The starting design was a 78-residue, three-helix minibinder modelled against the CdiI immunity protein domain-containing protein of Longimicrobium terrae. Every structure and binding outcome described here came from computation, not experiment.

Target sequence: MDVRLDSGPGSAFNHSRQRPCMYLTQLSSADQDVAFRCLRAIYEGPFLDEFDFQTRTGVERGRLPALLERWPAADDMDDEGDDALLISNAMNEIANGVRLTDEEWRRWFGDLPREAVGASLMRWRELRDRS

Starting design: SEIEEEIEEYYELFDLAAELMKAAGIEAASQKRLKERFLKAKEEEGPDSPEGRKKIKEFLERAIESVKNMYEQYKKAA

Predicted complex (target, then binder):
């Protein structure tokens, strides 16, 4: 009898292959790209100082680079976690908050139509509400 | 007391900020984090001194202004 049968590999697989690990990768590649661009815009752009950034996103600006480095790997299953808040509130800020000039829009969003961000945000929220 | 009444005003200002954040589409958990930042600021500055009370009030007024500006931009986009 092998008494060590369940002490190794079985434990390692109980959480990884049988359920989704994140919401972000359930979005289309296009929606993921829109979210990424929103995050880059609010991080790199001159739109929000640190106080406004924390107030509007709920997260310190300095925590955003780690998410961008992991992209699209996000720890977004926790609705109260940094990654989920950053993704949701970055898209909301671009769609419904700060107003970008045409030049700023081209810099961060290229030829994407202005309504693309609101559309991606709706699909992101819909996915999270159903799950 | 006068201090207690001023502290109650701070809670009323926080509630206004939270309502504006919701109206602007900001996630509910971000409202909770604003409350945590407010409580930390209140603890650190202390409401027992005029200087501390001024900083606490300025924190809340700054947060309200930030969300009002966002909300006004949101209305224009609609």
């Amino acid at each position: 009898m092998d008494v060590r049968l369940d002490s190794g590999p079985g434990s390692a697989f109980n959480h990884s292959r049988q359920r989704p690990c994140m919401y972000l990768t359930q979005l289309s590649s296009a929606d993921q790209d829109v979210a990424f661009r929103c995050l880059r815009a609010i991080y790199e752009g001159p739109f929000l100082d640190e106080f406004d950034f924390q107030t509007r996103t709920g997260v310190e600006r300095g925590r955003l680079p780690a998410l961008l480095e992991r992209w699209p790997a996000a720890d977004d299953m926790d609705d109260e976690g940094d990654d989920a808040l950053l993704i949701s509130n970055a898209m909301n800020e671009i769609a419904n908050g700060v107003r970008l000039t045409d030049e700023e829009w081209r810099r961060w969003f290229g030829d994407l139509p202005r309504e693309a961000v609101g559309a991606s945000l709706m699909r992101w929220r819909e996915l999270r509400d159903r799950s | 007391s006068e201090i207690e009444e001023e502290i109650e005003e701070y809670y009323e200002l926080f509630d206004l900020a939270a309502e504006l954040m919701k109206a602007a589409g900001i996630e509910a958990a971000s409202q909770k984090r604003l409350k945590e930042r407010f409580l930390k600021a209140k603890e650190e500055e202390g409401p027992d001194s005029p200087e501390g009370r001024k900083k606490i009030k300025e924190f809340l007024e700054r947060a309200i202004e930030s969300v009002k500006n966002m909300y006004e931009q949101y209305k224009k986009a609609a």

The binder lay across a largely helical site. The loop after its first helix met the target's Leu85, Ser88, Asn89 and Arg125. Its second helix brought Lys32 and Arg33 to the target's acidic Glu80 and Asp82, and Arg37 to Gln54 and Thr55. Its third helix ran from the target's Phe51, past Arg56, to Asn96 and Gly97. Mutations were all in the binder, and each mutant was made from and compared with the working design, the best so far.

With Arg37 to Val and Val67 to Ile, predicted binding went down. In the second helix, Arg37 had packed on the target's Gln54 and hydrogen-bonded to Thr55, whereas valine only grazed Gln54. In the third helix, Ile67 packed on the target's Thr55, which Val67 had merely brushed. The lost hydrogen bond was a plausible cause, though the mutations were not separated.

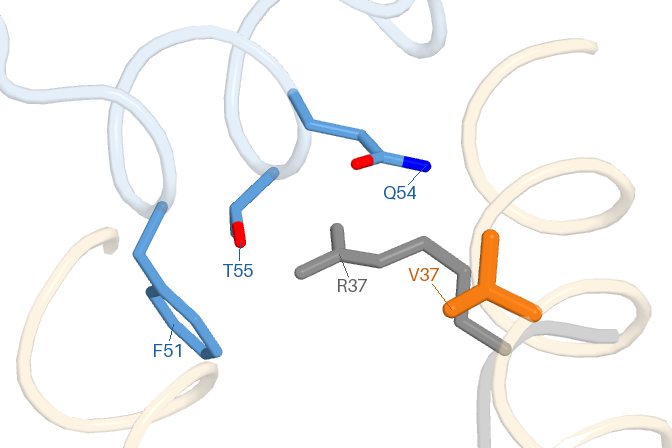
Arg37 to Val near the target's Phe51, Gln54 and Thr55, with the old side chain gray, the new one orange and target residues blue. The close-ups each come from a single predicted structure, whose polar contacts are dashed; the discussion ignores those that don't recur across predictions.

In simulations of the complex, the mutant with Arg37 to Thr and Met70 to Glu was predicted to bind much less favorably than the working design. Threonine, though polar, was too short to keep the bond to the target's Thr55. Met70, in the third helix, had lain against the target's Arg56, Glu93 and Gly97. Glutamate formed a salt bridge with Arg56 but lost the packing on Glu93, whose like charge may have repelled it.

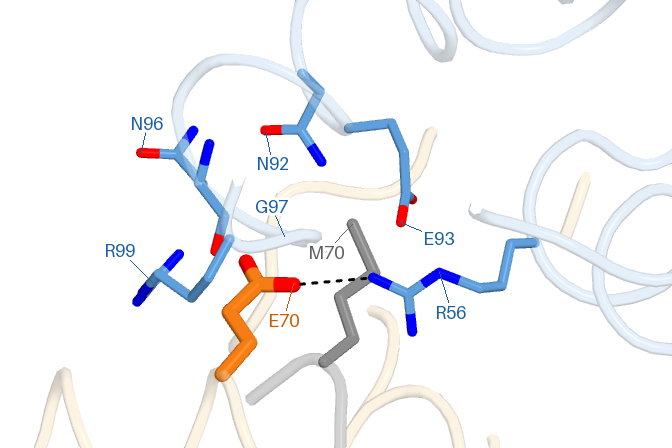
Met70 to Glu among the target's Arg56, Asn92, Glu93 and Gly97.

Val67 to Ala gave what was likely a better binder. Alanine gave up valine's faint touch on the target's Thr55 and made no steady contact, while the binder's Gln73 gained a hydrogen bond to the target's Arg99. A small, helix-favoring residue may have let the third helix settle better. This mutant became the working design.

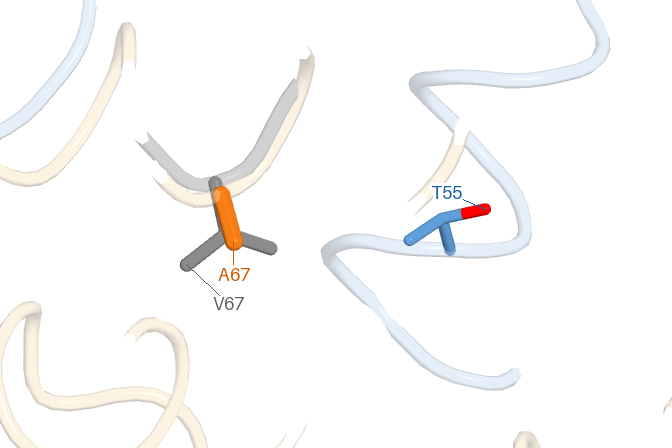
Val67 to Ala beside the target's Thr55.

For predicted binding, Tyr74 to His was inconsequential. Near the end of the third helix, both rings packed on the target's Asn96, and both residues hydrogen-bonded to its backbone. The similar contacts suggested some tolerance here, and tyrosine was retained.

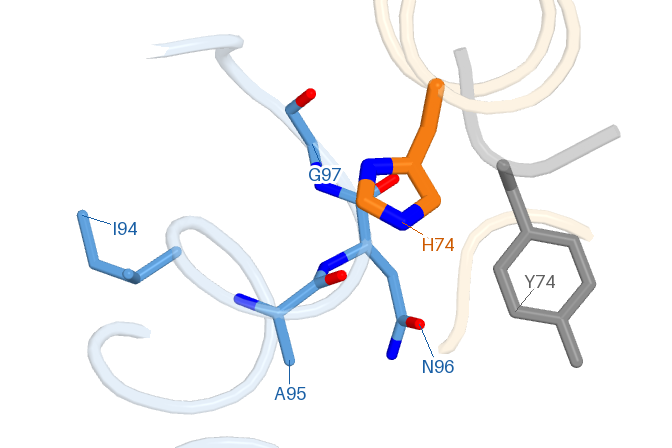
Tyr74 to His next to the target's Ala95, Asn96 and Gly97.

With Glu27 to Asp and Arg62 to Lys, computed binding fell sharply. In the loop, the shorter aspartate kept the packing on the target's Leu85 and the backbone bond to Asn89, but no longer packed on Ser88 or Asn89. In the third helix, Lys62 still rested on the target's Phe51 but lost arginine's salt bridge to Asp49. Both mutations preserved charge, so reach and shape probably mattered. The binder's Gln73 also lost its bond to the target's Arg99, as it did in many later mutants.

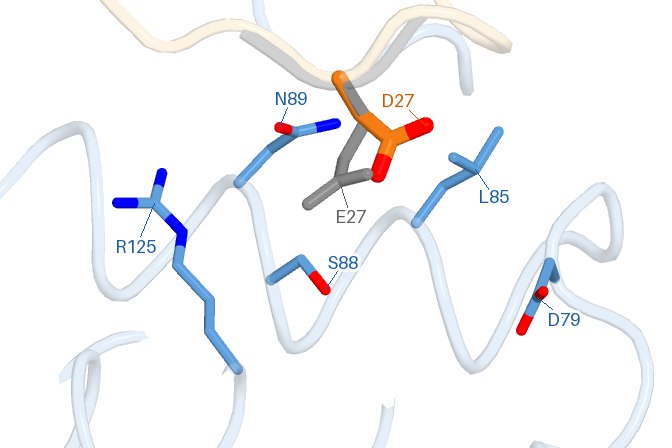
Glu27 to Asp near the target's Leu85, Ser88 and Asn89.

When simulated, the mutant with Lys32 to Arg and Arg37 to Thr was expected to bind far less favorably than the working design. Arg32, in the second helix, preserved the salt bridge to the target's Glu80, while Thr37 made no steady contact. Suspicion therefore fell on position 37, although the pairing could not prove it.

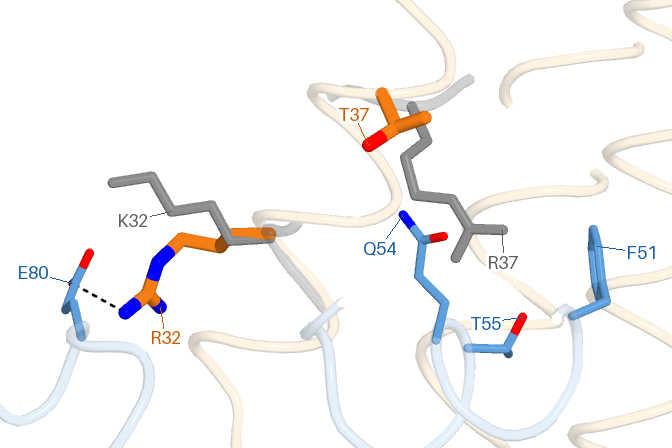
Arg37 to Thr and Lys32 to Arg with the target's Gln54, Thr55 and Glu80.

Tyr10 to Leu with Met70 to Tyr made a probably poorer binder. Position 10, in the first helix, had no steady target contact with either residue. Tyr70 kept most of methionine's packing and added hydrogen bonds to the target's Asn92 and the backbone of Glu93. The added bonds did not explain the decline; the rigid ring may have fitted less well, or Leu10 may have disturbed the binder's fold.

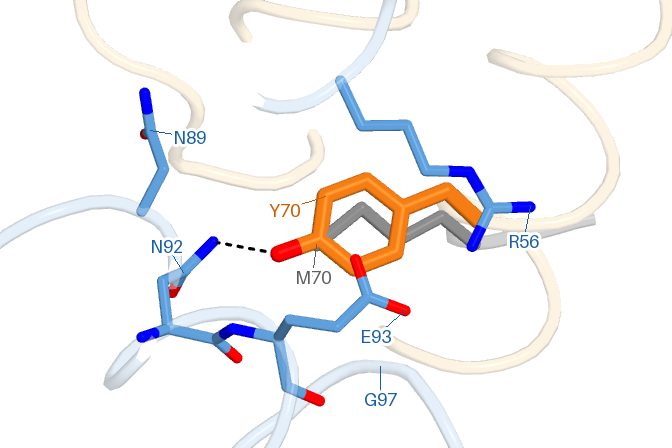
Met70 to Tyr among the target's Arg56, Asn92, Glu93 and Gly97.

For modelled binding, Glu27 to Gln was harmful. Glutamine reproduced the packing on the target's Leu85, Ser88 and Asn89, along with the backbone bond to Asn89. The distant bond from the binder's Gln73 to the target's Arg99 disappeared, but nothing in the local contacts accounted for the result.

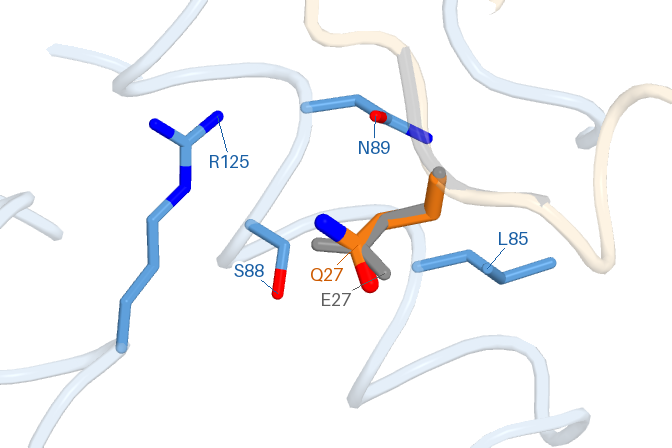
Glu27 to Gln near the target's Leu85, Ser88 and Asn89.

With Arg37 to Ile, predicted binding dropped steeply. Isoleucine packed on the target's Gln54 but could not hydrogen-bond to Thr55, and the binder's Ala29 came off the target's Leu85. This mutant isolated position 37 and agreed with the valine and threonine mutants: the site seemed to want a long side chain with a polar tip. All three replacements were also beta-branched, which suits a helix poorly.

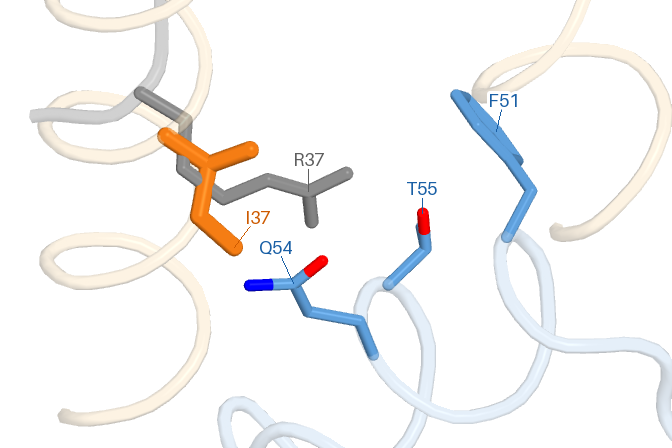
Arg37 to Ile near the target's Phe51, Gln54 and Thr55.

In simulation, the Leu34 to Ile mutant was predicted to bind much less favorably than the working design. Leucine, in the second helix, had only skimmed the target's Thr55, and isoleucine packed against it. The extra contact did not explain the loss, but branching close to the backbone may have strained the helix or its fit.

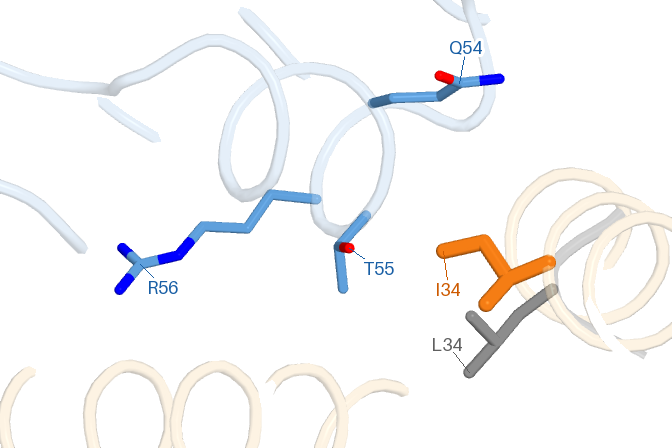
Leu34 to Ile beside the target's Gln54, Thr55 and Arg56.

Ile26 to Val with Phe59 to Tyr yielded a likely weaker binder. Ile26 had packed from the loop onto the target's Arg56, and the smaller valine made only glancing contact there. Tyr59, in the third helix, stayed on the target's Phe51. The binder's Met21 gained packing on the target's Thr55, but its Gly25 and Met70 lost contacts with the target's Asn92. A looser loop was one possible reason, though the added hydroxyl could also have contributed.

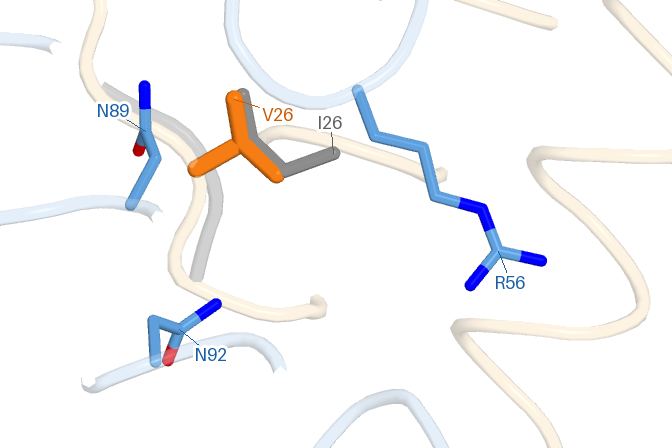
Ile26 to Val near the target's Arg56, Asn89 and Asn92.

For computed binding, Glu27 to Gly made no real difference. Glycine lost all steady contact with the target's Leu85, Ser88 and Asn89, and the binder's Gly25, Ala29 and Met70 shed contacts too. The glutamate's packing therefore appeared dispensable, and the contacts left unexplained why glycine was tolerated when glutamine was not. The working design kept Glu27.

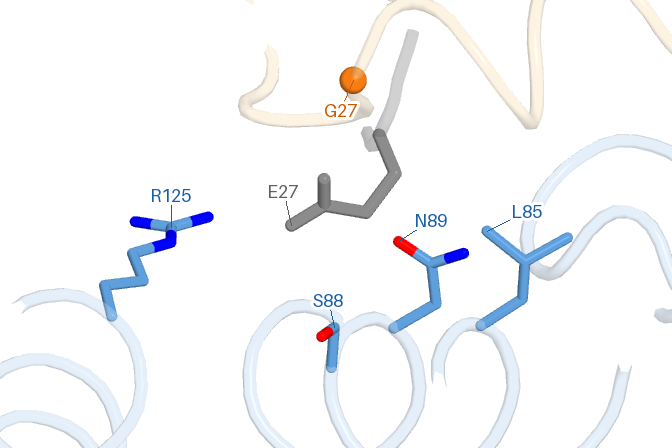
Glu27 to Gly near the target's Leu85, Ser88 and Asn89.

With Phe59 to Ala, modelled binding went down a long way. Alanine still touched the target's Phe51, but a methyl group offers far less surface than an aromatic ring. The binder's Ser66 also lost its hydrogen bond to the target's Asp52. The ring probably both covered the target's Phe51 and steadied the third helix.

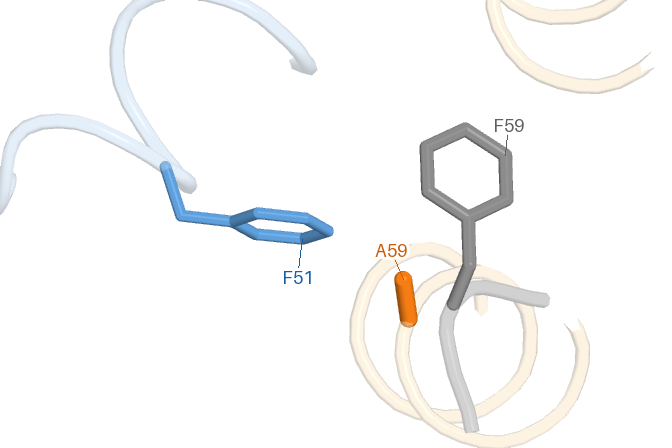
Phe59 to Ala against the target's Phe51.

In the simulated complex, the mutant with Ala24 to Ser and Gly25 to Glu was predicted to bind more favorably than the working design. Ser24, at the end of the first helix, kept the backbone bond to the target's Asn92. In the loop, Glu25 traded glycine's backbone bonds to the target's Asn92 and Arg125 for packing and a salt bridge on Arg125. The binder's Ala77 gained contact with the target's Asn96, while its Met70 left Asn92 and its Gln73 left Arg99. The new charge pair was the likeliest reason, although neither mutation was tested alone. Both joined Ala67 in the working design.

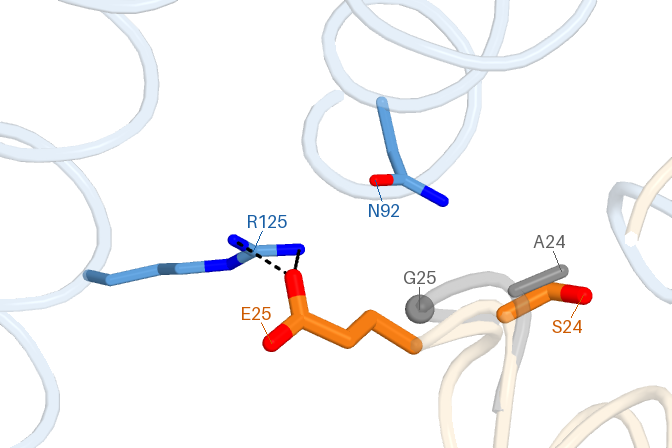
Gly25 to Glu and Ala24 to Ser with the target's Asn92 and Arg125.

Ala29 to Ile with Phe59 to Met produced what was likely a much poorer binder. Ile29, in the second helix, packed on the target's Glu80 and Leu85 as alanine had, but Met59 hardly reached Phe51. Despite some gains elsewhere, the binder's Lys32 and Arg62 lost their salt bridges to the target's Glu80 and Asp52, respectively. Removing the ring fitted the Phe59 to Ala result, though crowding at position 29 may have shared the blame.

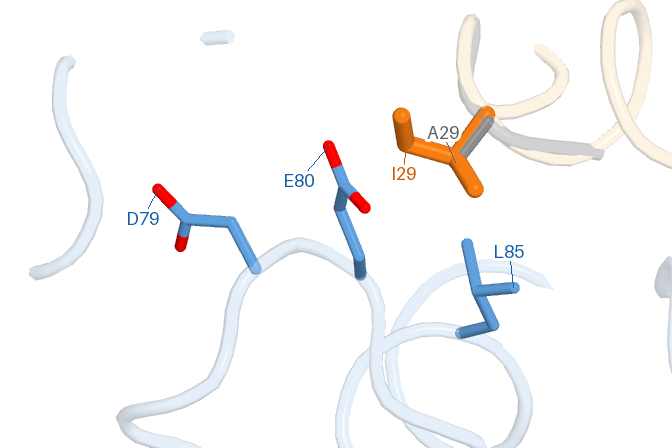
Ala29 to Ile near the target's Asp79, Glu80 and Leu85.

For predicted binding, Arg33 to Ile with Ala63 to Leu was very harmful. From the second helix, Arg33 had formed a salt bridge with the target's Asp82, hydrogen-bonded to the backbone of Gly58 and Glu80, and packed on Gly58 and Leu85. Isoleucine kept only the Gly58 packing. In the third helix, Leu63 met the target's Thr55 instead of Phe51, and the neighboring Arg62 lost its bridge to the target's Asp52. Either the dismantled polar network or the added bulk could have been responsible.

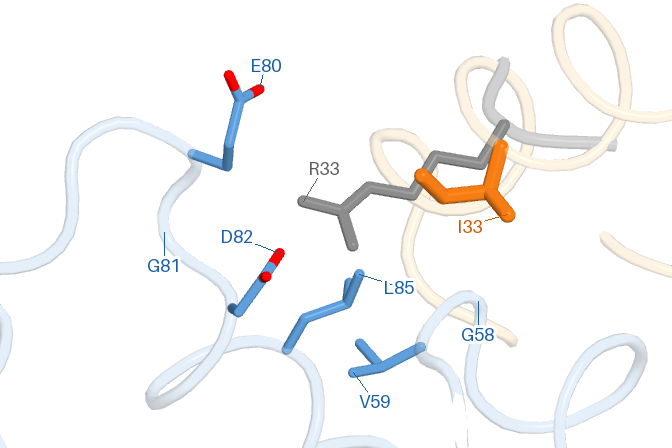
Arg33 to Ile among the target's Gly58, Glu80, Asp82 and Leu85.

With Arg62 to Asn and Ala63 to Arg, computed binding fell heavily. The mutant could not be placed on the target with confidence, so its contacts were unknown. Arg62 had bridged to the target's Asp49 and Asp52, and both original residues had packed on Phe51. Presumably a short, neutral asparagine could not serve those acids, or arginine did not fit where alanine had sat.

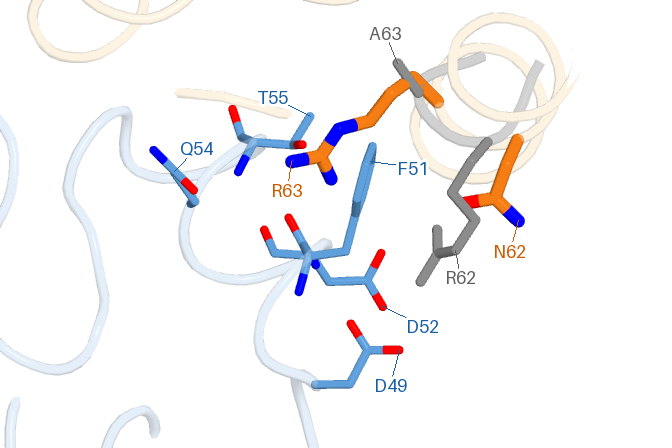
Arg62 to Asn and Ala63 to Arg, laid onto the earlier design's pose near the target's Asp49, Phe51 and Asp52.

The best design overall carried Ala24 to Ser, Gly25 to Glu and Val67 to Ala. It was predicted to bind far better than the start, with a confidently modelled interface.

Final design: SEIEEEIEEYYELFDLAAELMKASEIEAASQKRLKERFLKAKEEEGPDSPEGRKKIKEFLERAIESAKNMYEQYKKAA

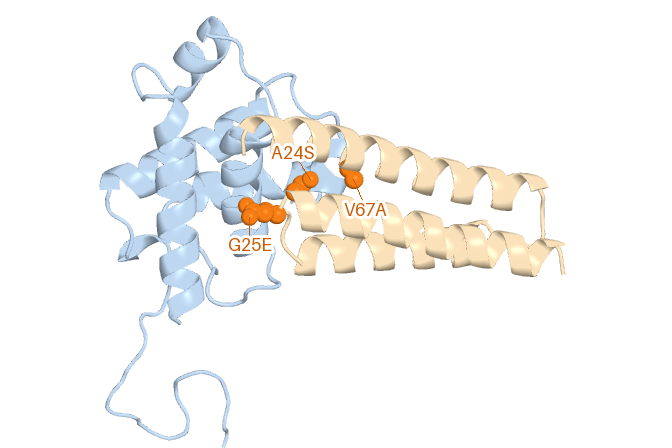
The whole final complex, with the target pale blue, the binder pale orange and side chains that differ from the start as orange spheres.

The predictions favored long, charged side chains matched to this target's polar surface. The clearest case was the binder's Arg37, reaching the target's Gln54 and Thr55. On evidence from paired mutations, they also favored Arg33 at the target's Asp82, Arg62 at its Asp49 and Asp52, and Glu25, alongside Ser24, at its Arg125.

The target's Phe51 was best served by phenylalanine at binder position 59, with a small residue probably preferred at 63. Elsewhere on the binder, the predictions favored Leu34 and Ala67 and, less certainly, Ile26 and Met70 against the target's Arg56. Position 74 accepted histidine, and position 27 accepted glycine but not glutamine. The changes to avoid were beta-branched residues at 34 and 37, loss of the ring at 59, and probably any shortening of the interface arginines. Added contacts alone were no guarantee of better predicted binding.